# Substitutions in a minibinder against a maltose acetyltransferase domain

The target, a maltose acetyltransferase domain-containing protein from Actinomycetes, has the sequence: MPDERTMRERMLAGDLYLADDPQIGADSRRALGLAHRINHTDPTDSATLRELFTELLGHYGDGAEIRPPFQCDYGYQTSFGARSFANFGLVVLDVATVTIGKDVQIGPGVQLLTATHPLEPGPRRDKWEAAEPITIATTSGWVAGSSSAPA

The starting minibinder, 67 residues long, is: MTLDEALRYAEEQGANYALVLKKADDDWQLVAISRSPLYHNDAPVVRRGEPPEVAEDGYVIVDLRRR

Structure prediction before any mutation:
């Protein structure tokens, strides 16, 4: 039987998918719009930024802070744990899950790129691999094995 | 920046652990710091002052604690 999963379901499972799919395209446009709003919000307006990041990301923990500008592919595959901090210019290409645990401080200009396909400058169809998850977590309590539990 | 510069900055911030990325032989990036031990995929953990051995993706965690 052919695989009947949607392209979004394939992407979320870590399998090959077609990025020009309408559902994935809509997800990307949603994330682009929310990131635009984040990046054009008064950076001292913490309440608005918290609301926008909470809407954009799959999880945005209590006391978390991300300093704009921020960019991502989808947002909903990214978890950012409690009391963690990211300095200016974080980019998260969350084709696969990106999990930042609790009490992590991320430096400026960091790029978390889940798509680690072998570099062929030409067409991707033969060499596109499923993206691999990224985790940056601390060993506090349950965090190492349960960084997404509070989400 | 050099590895030593990245680790010195991390120490000035009071960190016990630093996740660093080797971008090139003489070009490192300080990716994350923490007071608690860090995990990043399969990145190895080394002590400050040891020759850094990085994972295939270029990451290594440096334990900055003094004895």
């Amino acid at each position: 039987m052919p695989d009947e999963r949607t392209m979004r379901e394939r992407m979320l499972a870590g399998d090959l998918y077609l990025a020009d799919d309408p559902q994935i395209g809509a997800d990307s446009r949603r994330a682009l719009g929310l990131a635009h709003r984040i990046n054009h919000t008064d950076p001292t307006d913490s309440a608005t930024l918290r609301e926008l990041f909470t809407e954009l990301l799959g999880h945005y923990g209590d006391g978390a802070e991300i300093r704009p500008p921020f960019q991502c592919d989808y947002g909903y595959q990214t978890s950012f744990g409690a009391r963690s901090f990211a300095n200016f210019g974080l980019v998260v290409l969350d084709v696969a899950t990106v999990t930042i645990g609790k009490d992590v401080q991320i430096g400026p200009g960091v790029q978390l790129l889940t798509a680690t396909h072998p570099l062929e400058p030409g067409p991707r169809r033969d060499k596109w691999e499923a993206a691999e998850p990224i985790t940056i977590a601390t060993t506090s309590g349950w965090v190492a094995g349960s960084s997404s539990a509070p989400a | 920046m050099t590895l030593d510069e990245a680790l010195r900055y991390a120490e000035e911030q009071g960190a016990n652990y630093a996740l660093v990325l080797k971008k090139a032989d003489d070009d490192w990036q300080l990716v994350a710091i923490s007071r608690s031990p860090l995990y990043h995929n399969d990145a190895p953990v080394v002590r400050r002052g040891e020759p850094p051995e990085v994972a295939e993706d270029g990451y290594v965690i440096v334990d900055l604690r003094r004895r």

The site spans two target segments, D103 to L112 and P133 to G141. The binder's second strand forms backbone hydrogen bonds with the first segment, and its third strand with the other. All structures and binding changes here are computed predictions, not measurements. Each mutant is made from, and compared with, the best design so far, called the parent.

## 1. Positions 29 and 40

The first mutant combines Q to D at position 29 with H to D at position 40. In the parent, Q29 hydrogen-bonds to the target's G109 backbone, while H40 bonds to its T135 backbone and rests against its I136.

The mutant is predicted to bind far worse. No reliable pose emerges, and this pair alone cannot show which substitution is responsible.

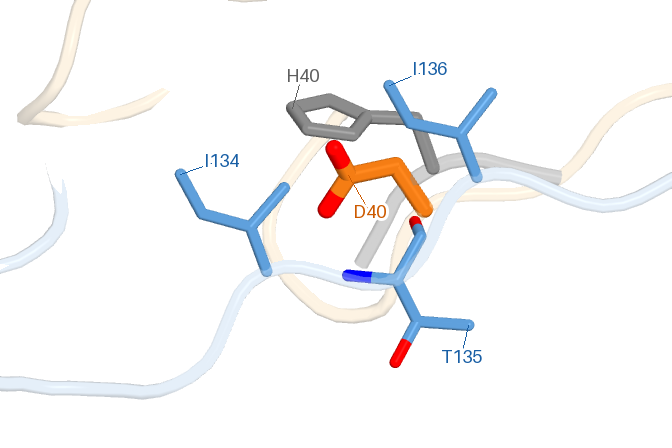
H to D at position 40 near target I134, T135 and I136, with the old side chain gray, the new one orange and target residues blue. In every panel, a dashed line is a polar contact in that particular model; the text goes by what most predictions agree on, which may be fewer bonds.

## 2. Position 38

L to I at position 38 alters a third-strand residue that only grazes target V104, I136, A137 and T138.

This looks like a worse binder than the parent in the prediction. I38 no longer reaches V104, and binder P37 stops packing against target T139. Branching nearer the backbone may disturb the strand's fit.

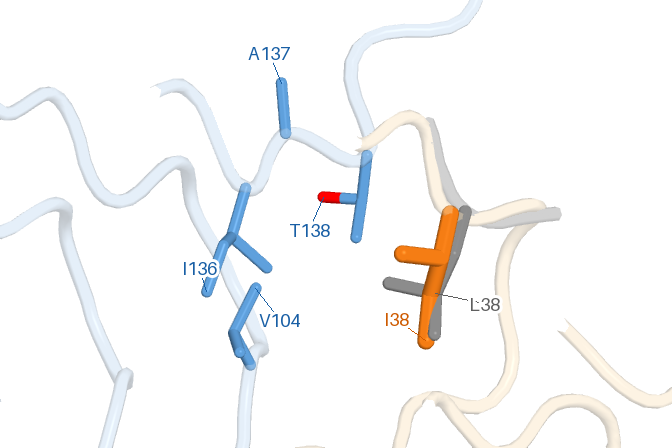
L to I at position 38, with target V104, I136, A137 and T138.

## 3. Position 40

H to N at position 40 replaces the ring that contacts target T135 and I136 with a small amide.

Against this target, the mutant is a worse predicted binder. N40 loses the hydrogen bond and merely brushes I136, the pose shifts, and binder V31 loses its packing against target V110. A polar amide may be a poor neighbour for I136.

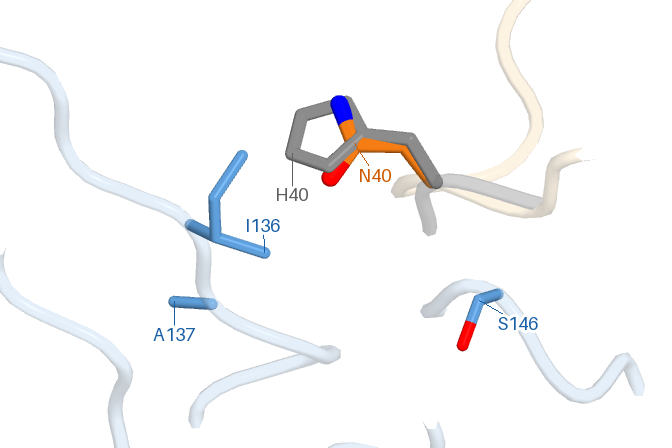
H to N at position 40, superposed on the new pose, with target I136, A137 and S146.

## 4. Position 40

H to I at position 40 puts a branched hydrocarbon where histidine meets target T135 and I136.

Relative to the parent, the substitution lowers predicted affinity. I40 still packs against I136, and binder N41 gains a backbone-to-backbone bond with T135. However, position 40 loses its own hydrogen bond, and binder S34 loses one to target D103. Isoleucine's bulk may be awkward here.

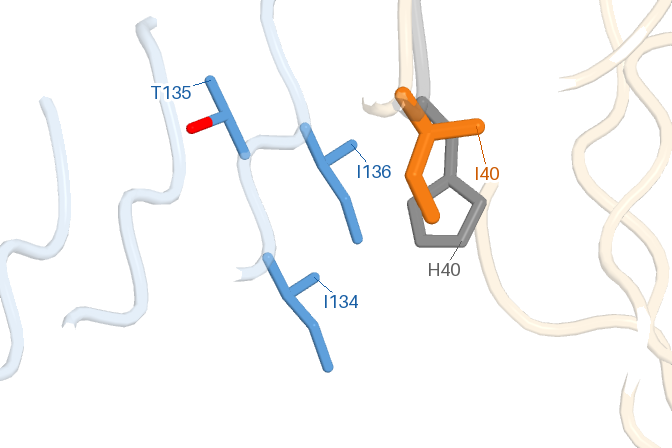
H to I at position 40, with target I134, T135 and I136.

## 5. Position 31

V to T at position 31 adds polarity to a residue that pairs backbones with target G107 and lies against target V110.

The substitution pushes predicted binding downward. T31 keeps both contacts, but binder Q29 loses its bond to target G109, and binder P37 its packing on target T139. A hydroxyl probably suits the nonpolar V110 less well than a methyl does.

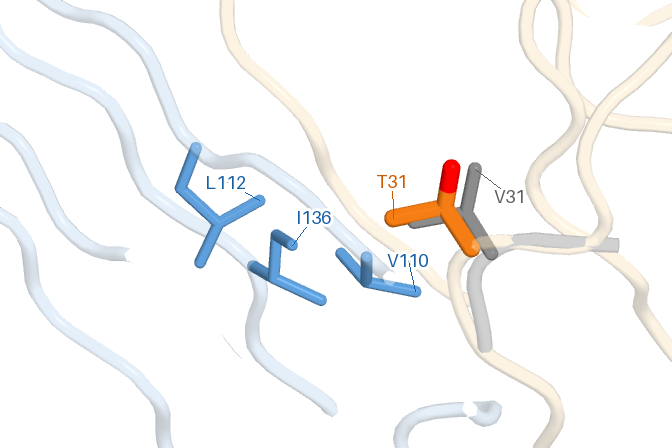
V to T at position 31, with target V110, L112 and I136.

## 6. Position 29

Q to D at position 29, now alone, changes the residue that hydrogen-bonds to the target's G109 backbone.

The mutant is expected to bind far worse, and D29 makes no consistent target contact. Aspartate is shorter than glutamine and cannot donate a side-chain hydrogen bond, either of which could explain the loss.

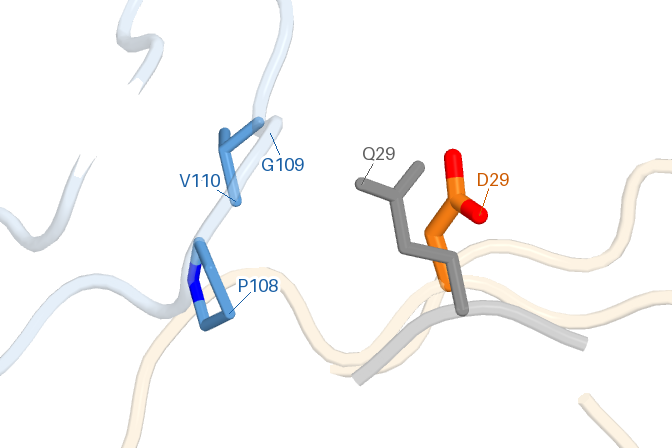
Q to D at position 29, with target P108, G109 and V110.

## 7. Positions 19 and 38

L to I at position 19 accompanies L to E at position 38. The parent's L19 packs against target I136, and L38 lightly touches the same region.

The modelled mutant looks like a worse binder. It adopts a different pose, in which neither new residue holds a target contact. A charge beside nonpolar residues may be costly, but its effect cannot be separated from that of I19.

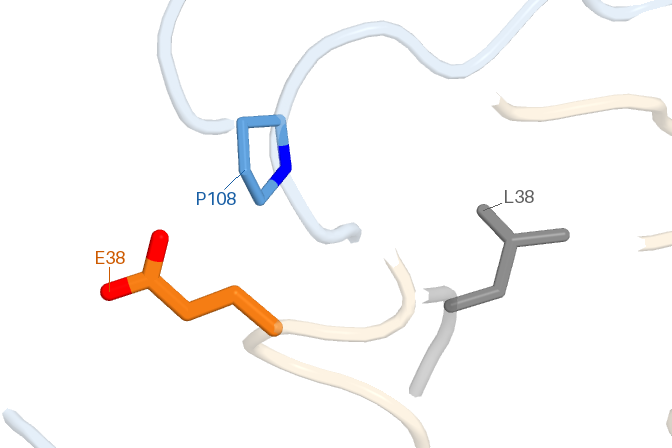
L to E at position 38, superposed on the new pose, with target P108.

## 8. Position 39

Y to T at position 39 shrinks a residue that pairs backbones with target A137 and leans on target T139.

The result is a worse predicted binder than the parent. The backbone bond survives, but the T139 contact does not. A short, branched side chain may cover this surface less well than a ring.

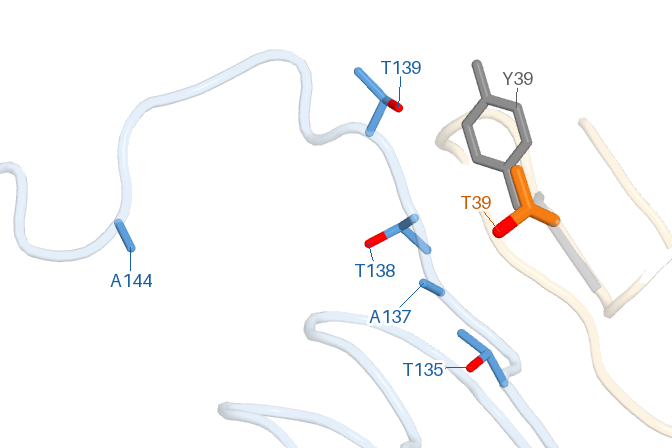
Y to T at position 39, with target T135, A137, T138 and T139.

## 9. Position 38

L to Y at position 38 enlarges the side chain that skims target V104 and I136 to T138.

Measured against the parent's prediction, computed affinity falls sharply, and no dependable pose is found. Leucine's light contacts evidently need not mean there is room for an aromatic ring.

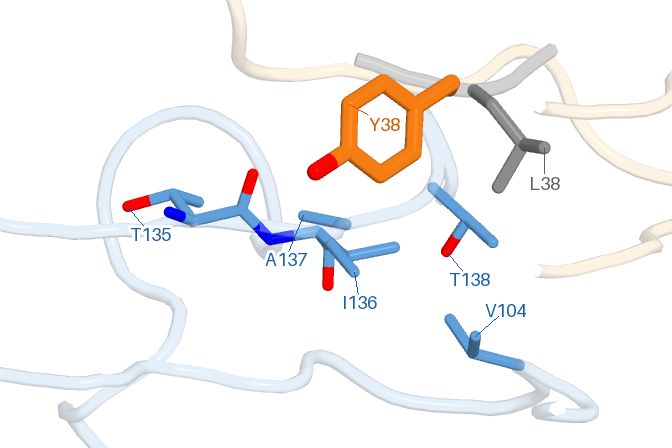
L to Y at position 38, superposed on the earlier pose, with target V104 and T135 to T138.

## 10. Position 13

Q to R at position 13 introduces a positive charge in the binder's first helix, where glutamine has no consistent target contact.

Predicted binding moves steeply downward. R13 grazes target Q111, the pose shifts, and binder S34 loses its bond to target D103. These contacts do not readily explain so large a drop.

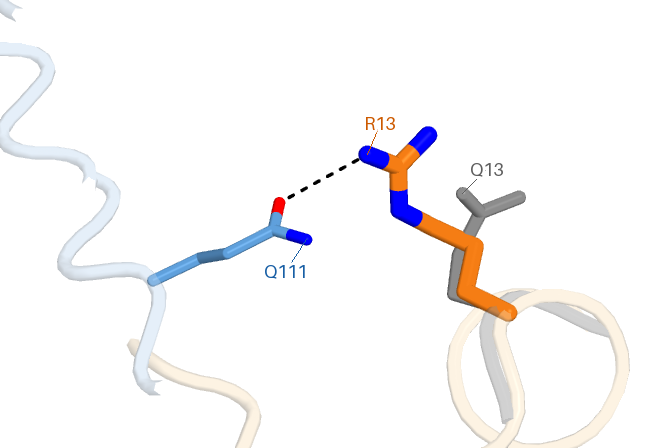
Q to R at position 13, superposed on the new pose, with target Q111.

## 11. Position 40

H to D at position 40, by itself, replaces the ring at target T135 and I136 with a carboxylate.

The mutant is predicted to bind worse. The binder takes a different pose, with D40 hydrogen-bonding to and packing against target W142. The original setting beside I136 probably disfavors a negative charge.

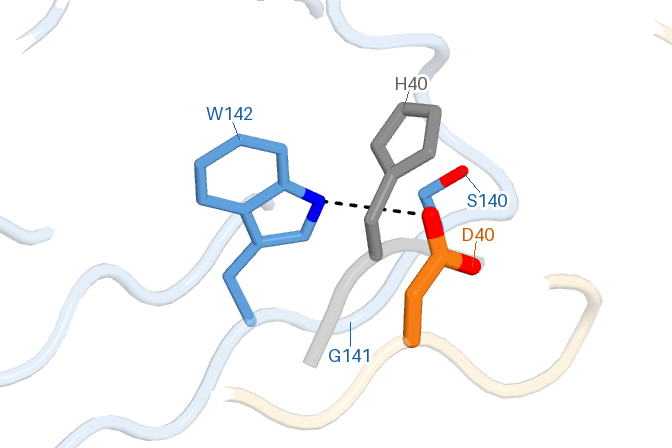
H to D at position 40, superposed on the new pose, with target S140, G141 and W142.

## 12. Position 40

H to A at position 40 reduces the side chain contacting target T135 and I136 to a methyl group.

This looks like a better binder in the prediction and becomes the parent. A40 touches both residues only lightly, while binder N41 gains a backbone-to-backbone bond with T135. Isoleucine also allowed that bond, so it cannot be the whole explanation. Being both small and nonpolar may let alanine ease the chains together.

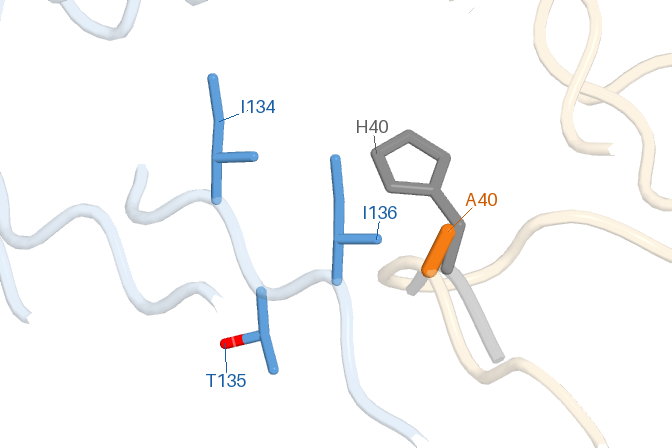
H to A at position 40, with target I134, T135 and I136.

## 13. Position 59

Y to W at position 59 enlarges a fifth-strand residue that just reaches target Q111.

For this target, the mutant is a better predicted binder, and it is carried forward. W59 packs against target L112, I134 and I136. The broad indole ring probably buries a hydrophobic patch that tyrosine leaves uncovered.

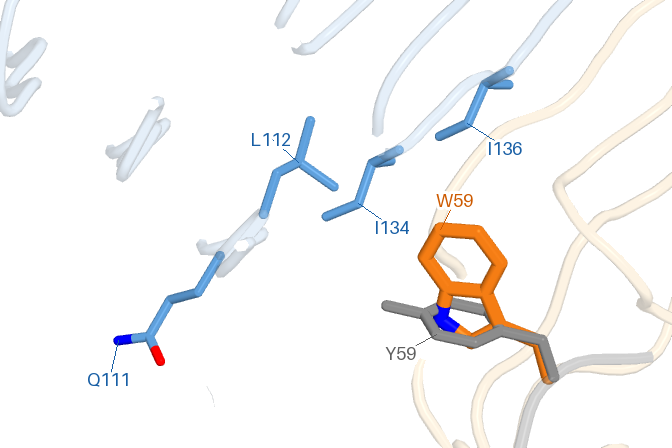
Y to W at position 59, with target Q111, L112, I134 and I136.

## 14. Position 32

A to N at position 32 replaces a methyl group that sits against target I106.

Compared with the parent, the substitution greatly lowers predicted affinity, leaving no reliable pose. A larger, polar side chain probably crowds this nonpolar contact between the paired strands.

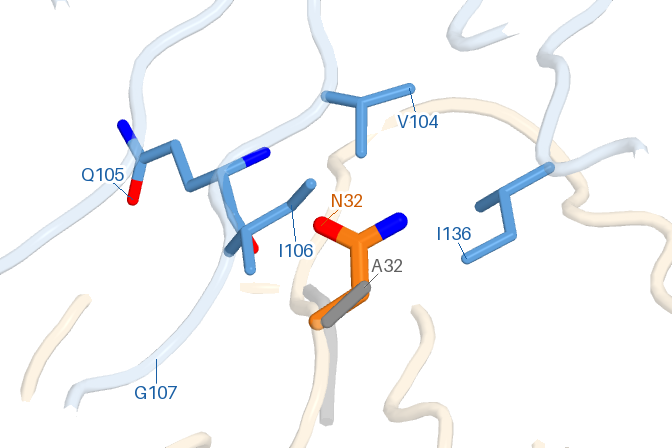
A to N at position 32, superposed on the earlier pose, with target V104 to G107 and I136.

## 15. Positions 38 and 41

L to Y at position 38 is paired with N to S at position 41. The parent's L38 grazes target V104 and I136 to T138, while N41 hydrogen-bonds to the target backbone at P133 and T135 and packs against I134.

Together they push predicted binding far downward. In a different pose, Y38 brushes target V110 and S41 meets target W142. Y38 was already very damaging in an earlier parent, so serine's share is unknown.

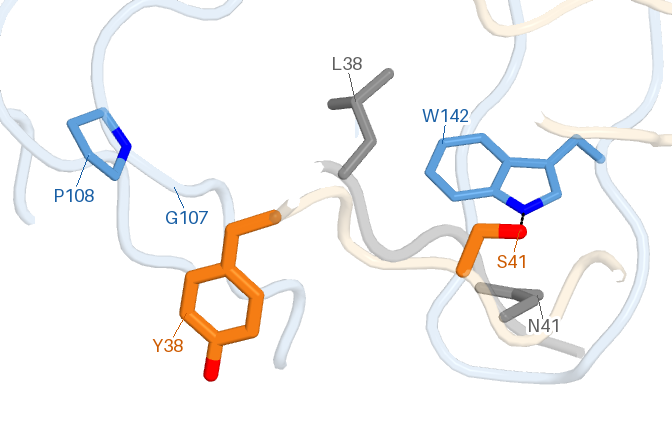
L to Y at position 38 and N to S at position 41, superposed on the new pose, with target G107, P108 and W142.

## 16. Positions 41 and 59

N to P at position 41 comes with W to L at position 59. N41 contacts target P133 to T135, and W59 covers target L112, I134 and I136.

The mutant is expected to bind far worse. The pose changes, P41 only grazes target T139, and L59 has no lasting contact. Proline lacks a backbone NH and leucine offers less surface than tryptophan, so either could be responsible.

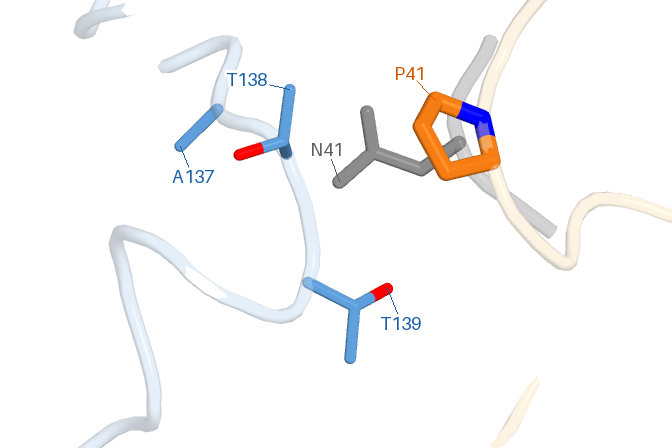
N to P at position 41, superposed on the new pose, with target A137, T138 and T139.

## 17. Positions 36 and 39

S to G at position 36 is combined with Y to H at position 39. The loop residue S36 rests against target T138, while Y39 pairs with target A137 and packs against target T139.

The modelled mutant looks like a better binder, and both substitutions enter the parent. G36 touches T138 only lightly, and H39 keeps the backbone bond without the T139 packing. Reduced contact does not explain the gain. Glycine may relax the loop, but neither substitution is tested alone.

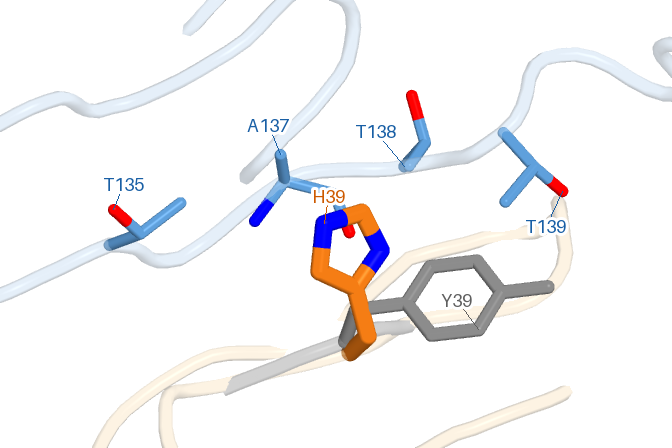
Y to H at position 39, with target T135, A137, T138 and T139.

## 18. Position 39

H to W at position 39 enlarges the ring of the residue paired with target A137.

The mutant is a worse predicted binder than the parent. W39 keeps the backbone bond and adds packing against target T135, so the contacts do not account for the decline.

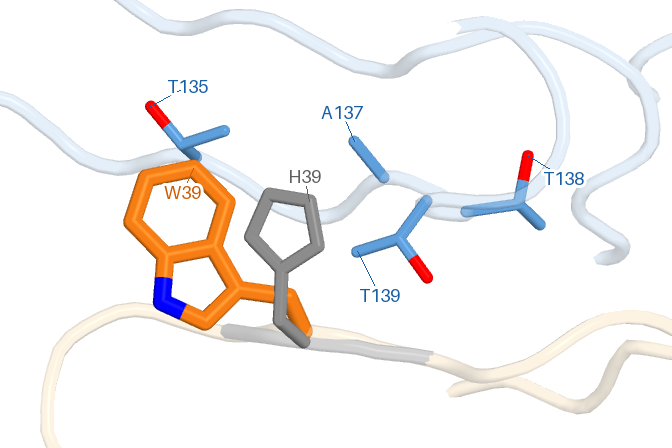
H to W at position 39, with target T135, A137, T138 and T139.

## 19. Position 33

I to H at position 33 changes a residue that both pairs backbones with target Q105 and packs against it.

Predicted affinity stays at about the parent's level, and the parent is retained. H33 preserves both contacts, suggesting that backbone pairing matters more here than side-chain identity.

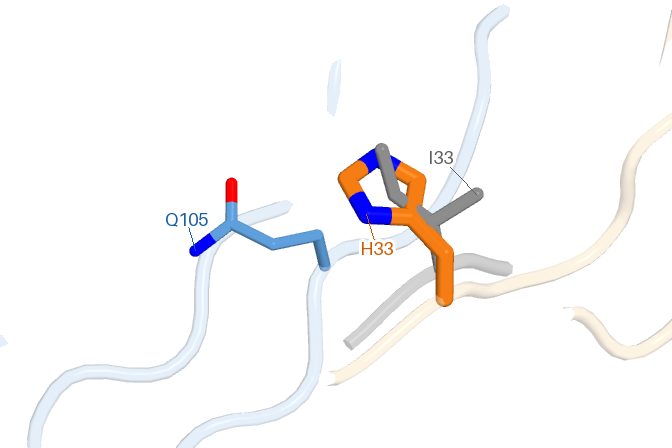
I to H at position 33, with target Q105.

## The resulting design and what the target favors

The best design is mutant 17, which carries G36, H39, A40 and W59. It is predicted to bind far better than the starting design, with a confidently modelled interface.

Its sequence is: MTLDEALRYAEEQGANYALVLKKADDDWQLVAISRGPLHANDAPVVRRGEPPEVAEDGWVIVDLRRR

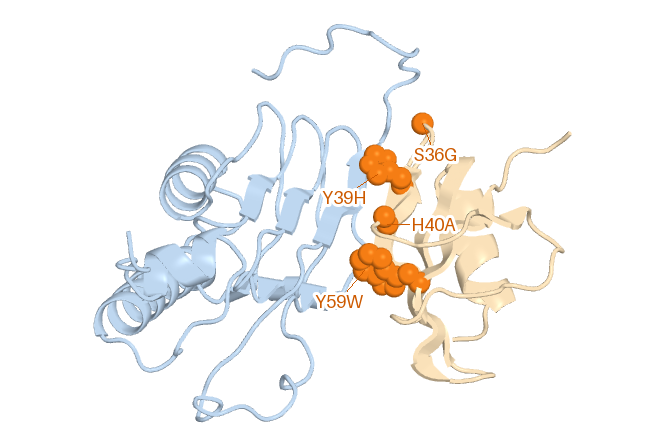
The final complex, with the target pale blue, the binder pale orange and side chains that differ from the start as orange spheres.

The predictions favor a binder that pairs backbones with both target segments: binder positions 31 and 33 with target G107 and Q105, and positions 37, 39 and 41 with target T139, A137 and T135. Binder Q29 and N41 add hydrogen bonds to the target backbone and are best kept, although N41 is only replaced alongside other substitutions.

The hydrophobic patch of target L112, I134 and I136 favors a large aromatic at binder position 59, with L19 and a small, nonpolar A40 also meeting I136. Elsewhere on the binder, the predictions favor valine at 31, alanine at 32, leucine at 38, and glycine at 36 together with histidine at 39. Position 33 accepts isoleucine or histidine.

They disfavor aspartate at 29 or 40, polar replacements at 31, 32 or 40, isoleucine at 38 or 40, tyrosine at 38, threonine or tryptophan at 39, and arginine at 13. Added bulk appears useful over the hydrophobic patch, whereas the paired strands generally favor compact side chains.